Q: What surface does the binder cover on this target, the Activator of Hsp90 ATPase homologue 1/2-like C-terminal domain-containing protein from Arenimonas malthae?

The target sequence is: MGKEVVLAAAPARVFAALVEPAQLTAFWPFTAVESSGVVGGPIVFHGEVGGEAFTDHGVIEAFEPARHFRYRYWSTNHGTEDRPENRMVVDYRLQAEGEGCRLSVTHENLLDAGRVAMMGGVWDYLLGQLRSHVESASVG

The starting minibinder, 83 residues long, is: MKKKKKRKEELKEFLKNIEEIFEDFKKFAEKGEKPEKLREFLGKLYEIIQKLLDKDDLDEVEPLMKTFFIYMYRYGQSPPKRR

Predicted complex (target, then binder):
């Protein structure tokens, strides 16, 4: 699954929104995010659905300010054992475009076409929330 | 134009009860051991939302959309149950 958007915000502002726990919880539907901010270190997403807590357990694979953020993660709802080959991957690539940012997102190893379709819809929403977040701060 | 506007307003009214609707449907799906039905329901509802609601509409019904998308996020990554 892949999405691409052009945001009216500089790559550094978009990158910060994607990697800083306080920003992520402000516009995305997670209850908490804990991030090491280093390659090889953990990144953990906490959420709640219907009163039941869940955790996405991740490891950062790329952390290049204003350019590239990538992590590999696993959660109990995936229906797999937590092994490297079963982990899903989120990859963000940022490129300056004028005064703005071209953001490319891939969500890899989703295991079947049904998950790809569902997560495509989720990403449309998440990217819309990201846009509102980074672009509202750029308006005076 | 009028027909689309009426369906849009009906959808927004439906979404005001989204958390209760999802909890009821979750209990139904779990009781029947058919978690794929919740996933299917979420997918179909999302398609209707995409057709009828624009960004301004979605902003109007936040945080209801956060509730909807956390369900999609969680259950959209789950395997379908094999029969």

A: It covers a target helix bearing M118, V122 and Y125, strand residues including V49 and F54, and the loop around N77 and H78. The binder's third helix supplies most of the starting contacts. All structures and binding effects here are computed, not measured.

Q: What do the binder changes M65->I, G76->A and S78->A do?

A: The mutant comes out ahead in the prediction and becomes the parent sequence. In helix 3, I65 rests against target Y125 and A76 against target M118 and M119, where the old residues only grazed. Loop residue A78 remains peripheral. The binder shifts, bringing helix 1 onto the target helix and giving up R39's salt bridge to target D112. Closer nonpolar packing may explain the gain, though no single change can claim it.

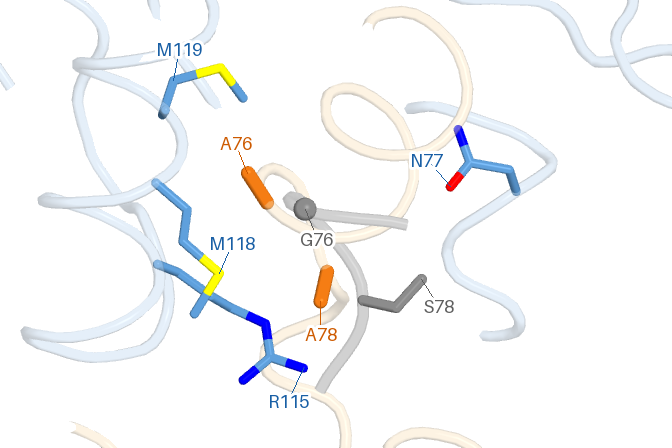
G76->A and S78->A near target N77, R115, M118 and M119, with old side chains gray, new ones orange and target residues blue. The close-ups each come from a single predicted structure, whose polar contacts are dashed; the text counts only contacts that most of the models share.

Q: What about F14->M, F25->I and R74->Q?

A: Computed binding goes down sharply, so the parent sequence stays. In helix 1, M14 keeps target Y125 but loses the ring's reach to G128 and Q129, while I25 still meets target M118. In helix 3, Q74 retains the packing but cannot form arginine's salt bridge with target E52. Either loss could contribute.

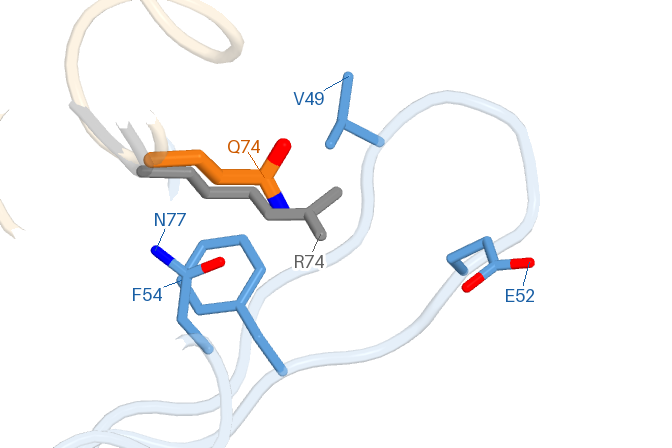
R74->Q beside target V49, E52, F54 and N77.

Q: And D24->A, P80->R and K81->P?

A: This mutant falls far behind in the prediction. Position 24 hardly reaches the target either way. In the tail, R80 loses proline's packing on target L111, and P81 makes no lasting contact. Binder Y75 also lets go of target R115, so moving the proline may disturb the neighbouring backbone.

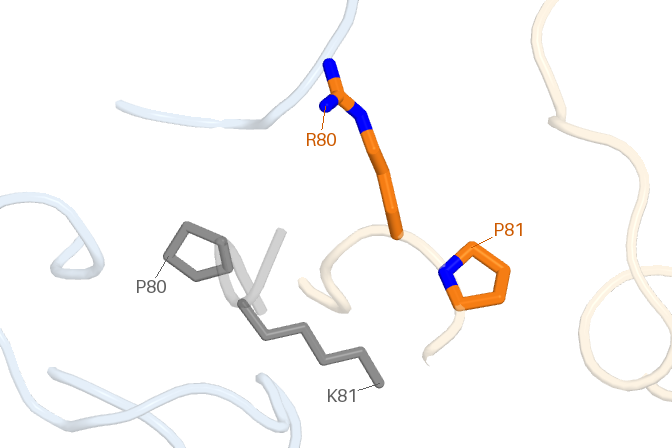
P80->R and K81->P, with the old binder laid onto the new pose and no target residue close enough to draw.

Q: How does F14->M fare with Y71->W and M72->Q?

A: Computed binding goes down. M14 again keeps only target Y125. In helix 3, W71 lies against target V49 as tyrosine does, while Q72 slips off target M118. A polar amide is plausibly a poor partner for that greasy side chain.

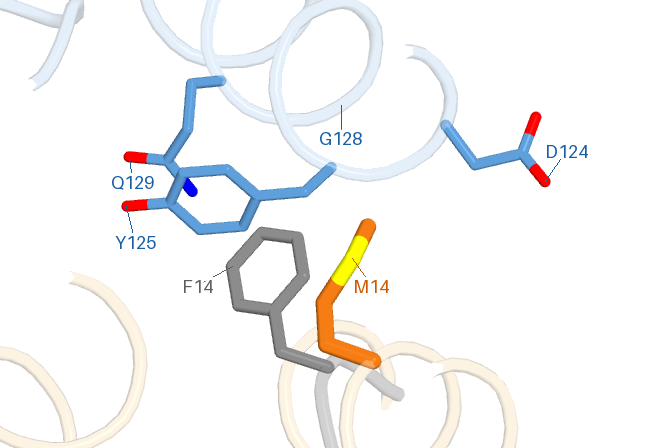
F14->M beside target D124, Y125, G128 and Q129.

Q: What happens with F28->T, F69->S and I70->V?

A: The prediction puts it far behind. T28 loses the ring's contact with target G114, and S69 keeps target Y125 but no longer reaches V122. V70 retains isoleucine's partners, target P29, V49 and F54. All three side chains shrink, probably leaving the nonpolar surface less well covered.

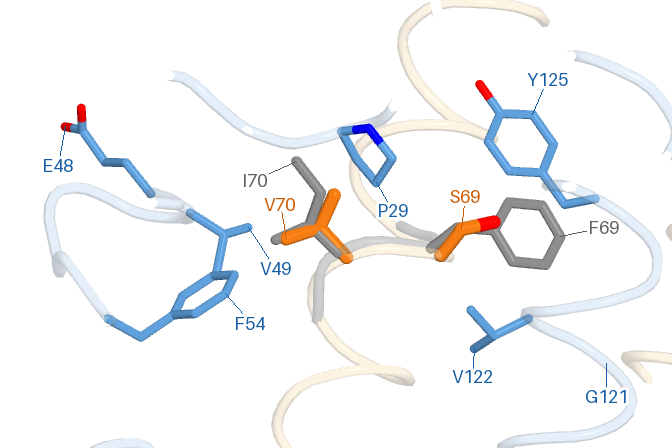
I70->V and F69->S near target P29, V49, F54, V122 and Y125.

Q: What of K66->M, R74->G and A78->S?

A: Computed binding drops steeply. M66 meets target P29 as lysine does, and S78 adds a backbone hydrogen bond to target R115. G74 gives up the packing on target V49 and F54 and the bridge to E52, and glycine also tends to loosen a helix. Binder E30 loses its salt bridge to target R115 too.

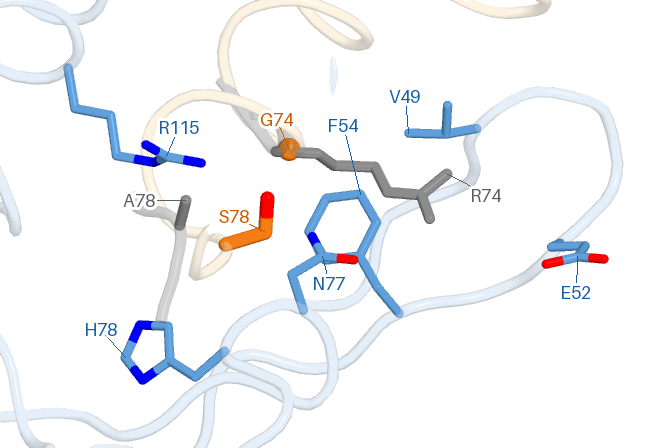
A78->S and R74->G near target V49, E52, F54, N77 and R115.

Q: How do F14->E, N17->L and M72->I compare?

A: They come out ahead in the prediction, and all three enter the parent sequence. E14 still leans on target Y125 and now hydrogen-bonds to Q129. L17 trades a hydrogen bond to the backbone of target G121 for packing on D124 and Y125. I72 holds target M118 and adds V122. The likely benefit is fuller coverage of the target helix, with a polar partner at its edge.

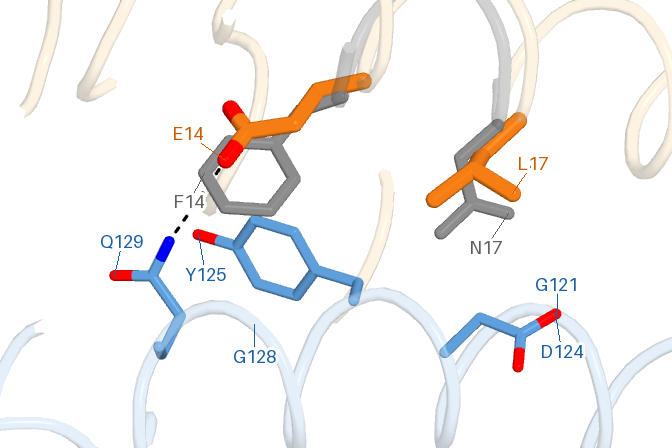
F14->E and N17->L along target G121, D124, Y125 and Q129.

Q: And F28->Y, Y71->E and R74->M?

A: Computed binding is about level, and the parent sequence is kept. Y28 stays on target G114 and E71 on target V49. M74 loses target V49 and the E52 salt bridge but keeps F54 and N77. That bridge therefore looks dispensable, at least in this combination.

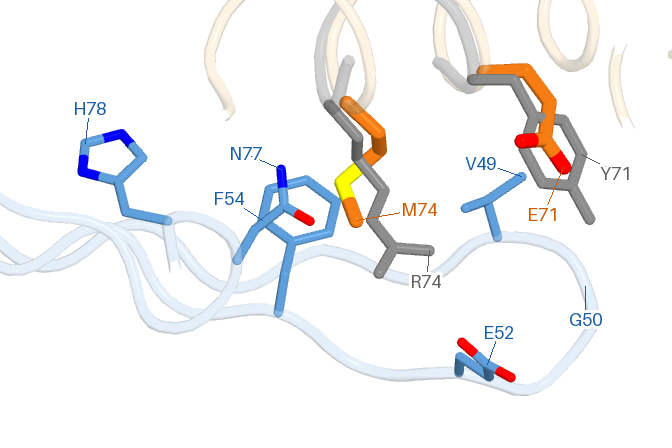
R74->M and Y71->E near target V49, E52, F54 and N77.

Q: What follows from K2->T, I21->V and Y75->E?

A: The mutant is neither ahead nor behind in the prediction, and is not adopted. Position 2 stays clear of the target. V21 keeps target G121 but loses M118, and E75 only brushes target R115 and M118, which tyrosine covers. Binder F28 moves onto both, and E33 replaces E30 in pairing with target R115, which may compensate.

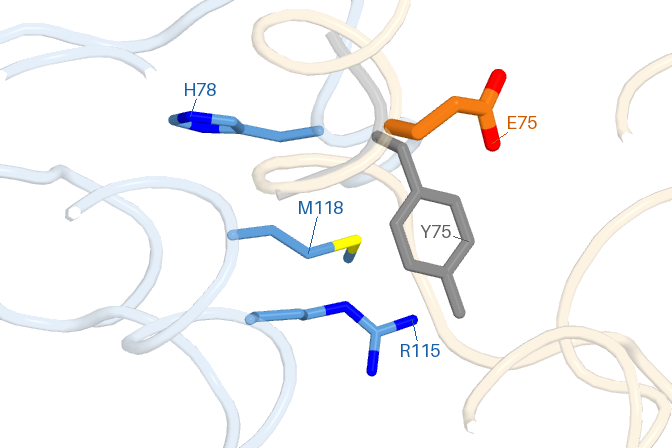
Y75->E near target H78, R115 and M118.

Q: What about L17->M, F69->L and R74->D?

A: Computed binding holds roughly steady, so nothing carries forward. M17 keeps target D124 and Y125, and L69 keeps target V122 and Y125, suggesting that other sizeable nonpolar side chains can serve. D74 loses target F54 and E52 but touches V49 and hydrogen-bonds to N77. Even a charge reversal is tolerated in this mutant.

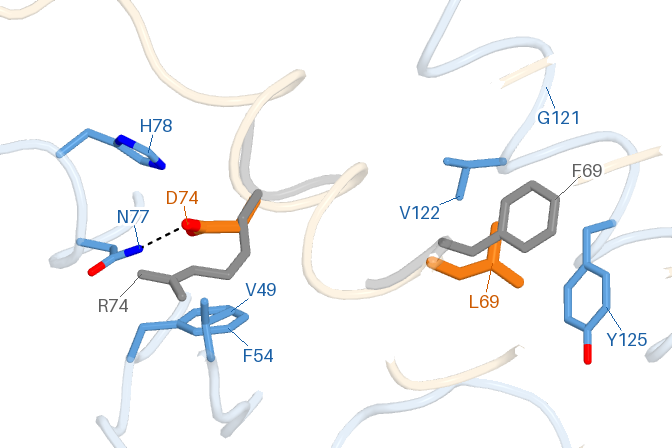
R74->D and F69->L near target V49, F54, N77, V122 and Y125.

Q: And E14->D, L17->Y and K66->M?

A: It comes out far behind in the prediction, with no reliable placement of the binder, so the new contacts cannot be read. In the parent sequence these positions engage target Q129, Y125, D124 and P29. A shorter acid and a bulkier ring might fit poorly there, but that is conjecture.

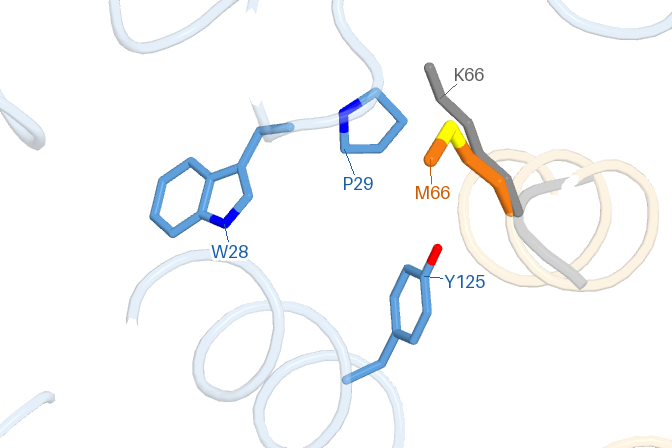
K66->M near target W28, P29 and Y125.

Q: What do M1->T, K5->P and Y75->F give?

A: Computed binding goes down. Positions 1 and 5 stay off the target, and F75 preserves tyrosine's contacts with target R115 and M118, so the changed residues' contacts explain little. Proline may unsettle the start of helix 1, and binder E30 loses its bridge to target R115.

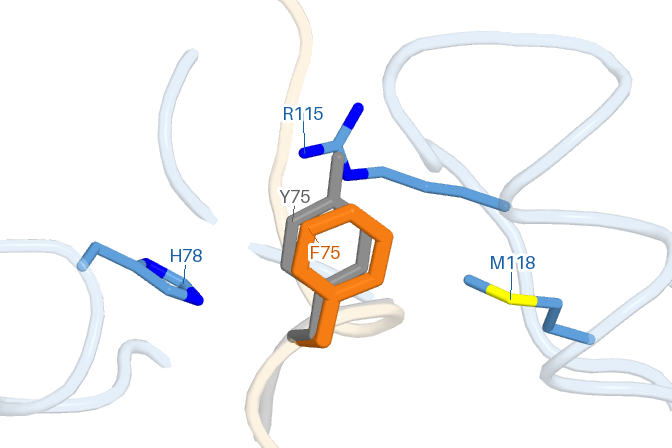
Y75->F beside target H78, R115 and M118.

Q: How about L17->N, R74->N and A78->S?

A: This one lands far behind in the prediction. N17 loses leucine's hold on target D124 and Y125, and nearby E14 loses its hydrogen bond to target Q129. N74 retains only target N77. S78 keeps the backbone bond to target R115 but leaves H78. The binder seems to loosen at both ends of the site.

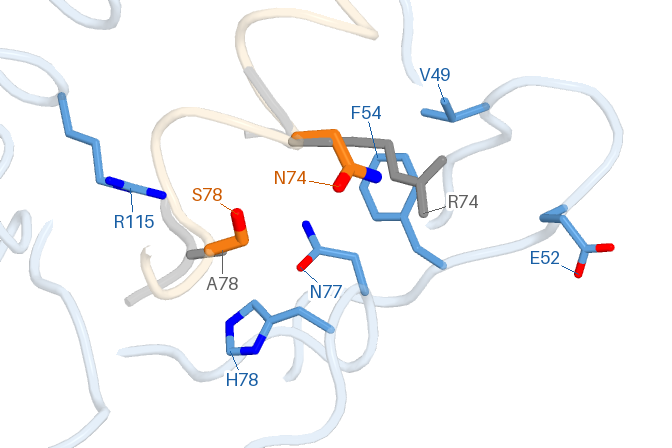
R74->N and A78->S near target V49, F54, N77, H78 and R115.

Q: What happens with I21->V, P79->A and K81->R?

A: Computed binding goes up, making this the parent sequence. V21 again keeps target G121 and loses M118, and position 81 stays free. A79 exchanges proline's packing on target T80 and L111 for a backbone-to-backbone hydrogen bond with H78. Alanine has the backbone NH that proline lacks, an appealing explanation, although the change is not tested alone.

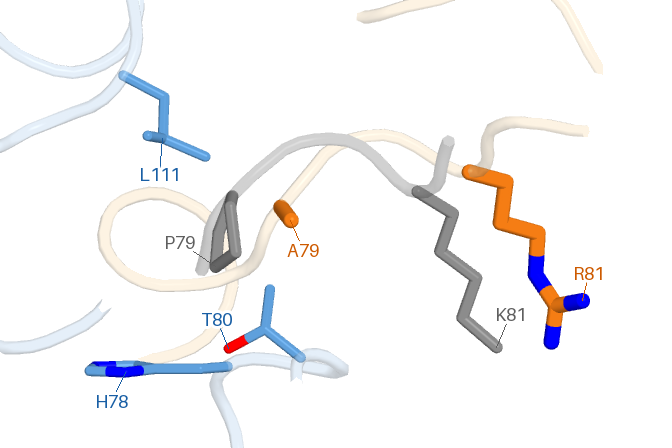
P79->A and K81->R near target H78, T80 and L111.

Q: And F28->N, Y71->F and A76->I?

A: The mutant comes out behind in the prediction. N28 still touches target G114, and F71 target V49. I76 extends beyond alanine's partner, target M119, to R115 and M118, but binder I72, Y73 and R74 lose target M118, V122 and F54 respectively. The larger side chain may wedge helix 3 away.

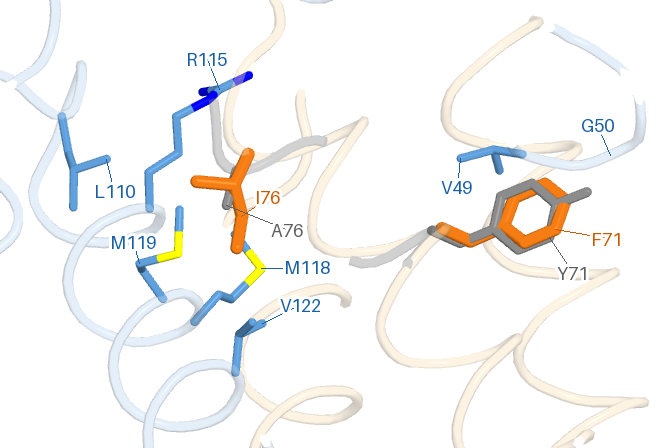
A76->I and Y71->F near target V49, R115, M118 and M119.

Q: What about E30->D, I70->L and Q77->T?

A: Computed binding is essentially unchanged, and the parent sequence stands. Loop residue D30 keeps the salt bridge to target R115, and L70 keeps target P29, V49 and F54. At the end of helix 3, T77 retains target N77 and M88 but loses the hydrogen bonds to target Y73 and S75, so glutamine's full network appears optional.

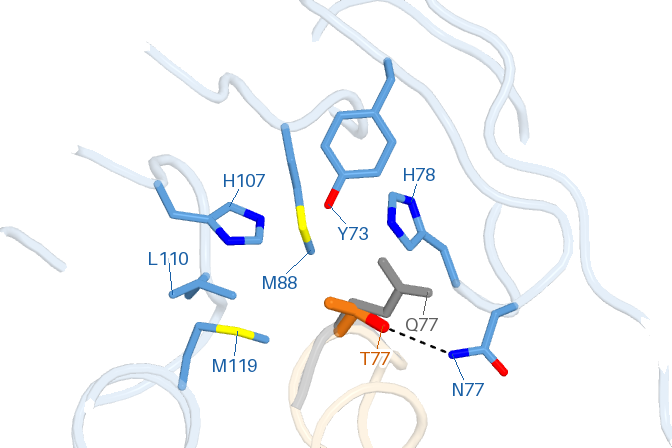
Q77->T among target Y73, N77, H78 and M88.

Q: How do L17->F, K66->I and T67->I fare?

A: The prediction places them behind. F17 keeps target D124 and Y125, and I67 gains packing on target V49, but I66 retreats from target P29. Binder Y75 leaves target R115, and Q77 loses hydrogen bonds to target S75 and N77. Small shifts along helix 3 may outweigh the added contact.

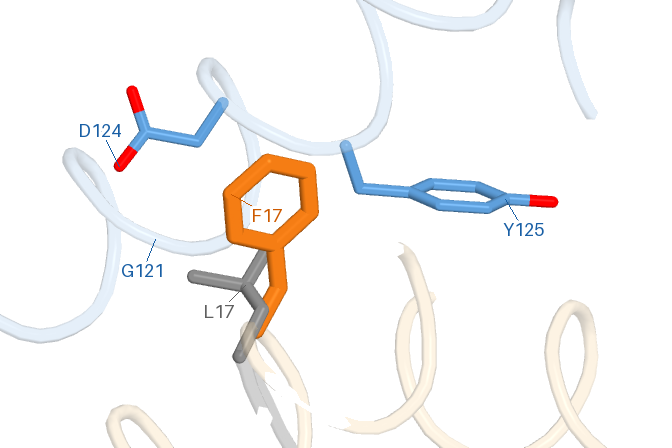
L17->F beside target G121, D124 and Y125.

Q: And D24->E, R74->E and Y75->K?

A: Computed binding goes down a long way. E24 reaches target A117, but E74 loses target F54 and E52, and K75 scarcely meets target R115 and M118. Binder E30 loses its bridge to target R115. Lysine brings a like charge near that arginine, which may hurt. Repulsion from target E52 is a less convincing cause, since D74 is tolerated.

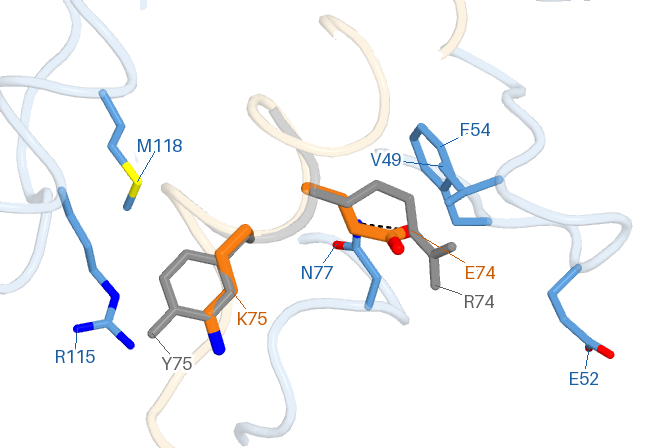
R74->E and Y75->K near target V49, E52, F54, R115 and M118.

Q: Which design is best overall?

A: The one combining M65->I, G76->A, S78->A, F14->E, N17->L, M72->I, I21->V, P79->A and K81->R. It comes out far ahead of the start in the prediction, with a confidently modelled interface.

Its sequence is: MKKKKKRKEELKEELKLIEEVFEDFKKFAEKGEKPEKLREFLGKLYEIIQKLLDKDDLDEVEPLIKTFFIYIYRYAQAAPRRR

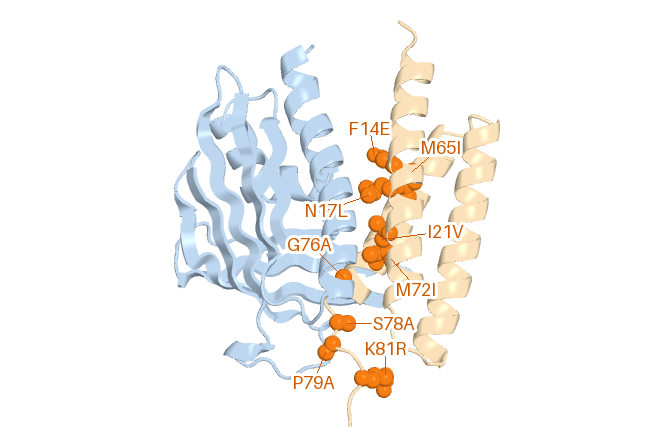
The whole final complex, with the target pale blue, the binder pale orange and side chains that differ from the start as orange spheres.

Q: What does this target want from a binder?

A: The predictions favor broad nonpolar coverage of the target helix from M118 to Y125, supplied by binder L17, V21, F25, I65, F69, I72 and a small A76. Methionine can serve at binder position 17, leucine at 69, and either aromatic tested at 28. Isoleucine or leucine at 70 covers target P29, V49 and F54, while binder Y73 packs on target F54 and hydrogen-bonds to D56.

Around that core, they favor binder E14 facing target Q129, an acid near target R115, a polar residue at 77 facing target N77, and an A79 backbone free to pair with target H78. Arginine is the safest choice at binder position 74, though its salt bridge is not essential.

Since every mutant combines changes, the warnings are tentative. The predictions disfavor small polar residues at binder positions 17, 28 and 69, aromatics at 17, glutamine at 72, lysine at 75 and bulk at 76. Mutants that replace binder K66 or P80, or restore serine at 78, also come out behind.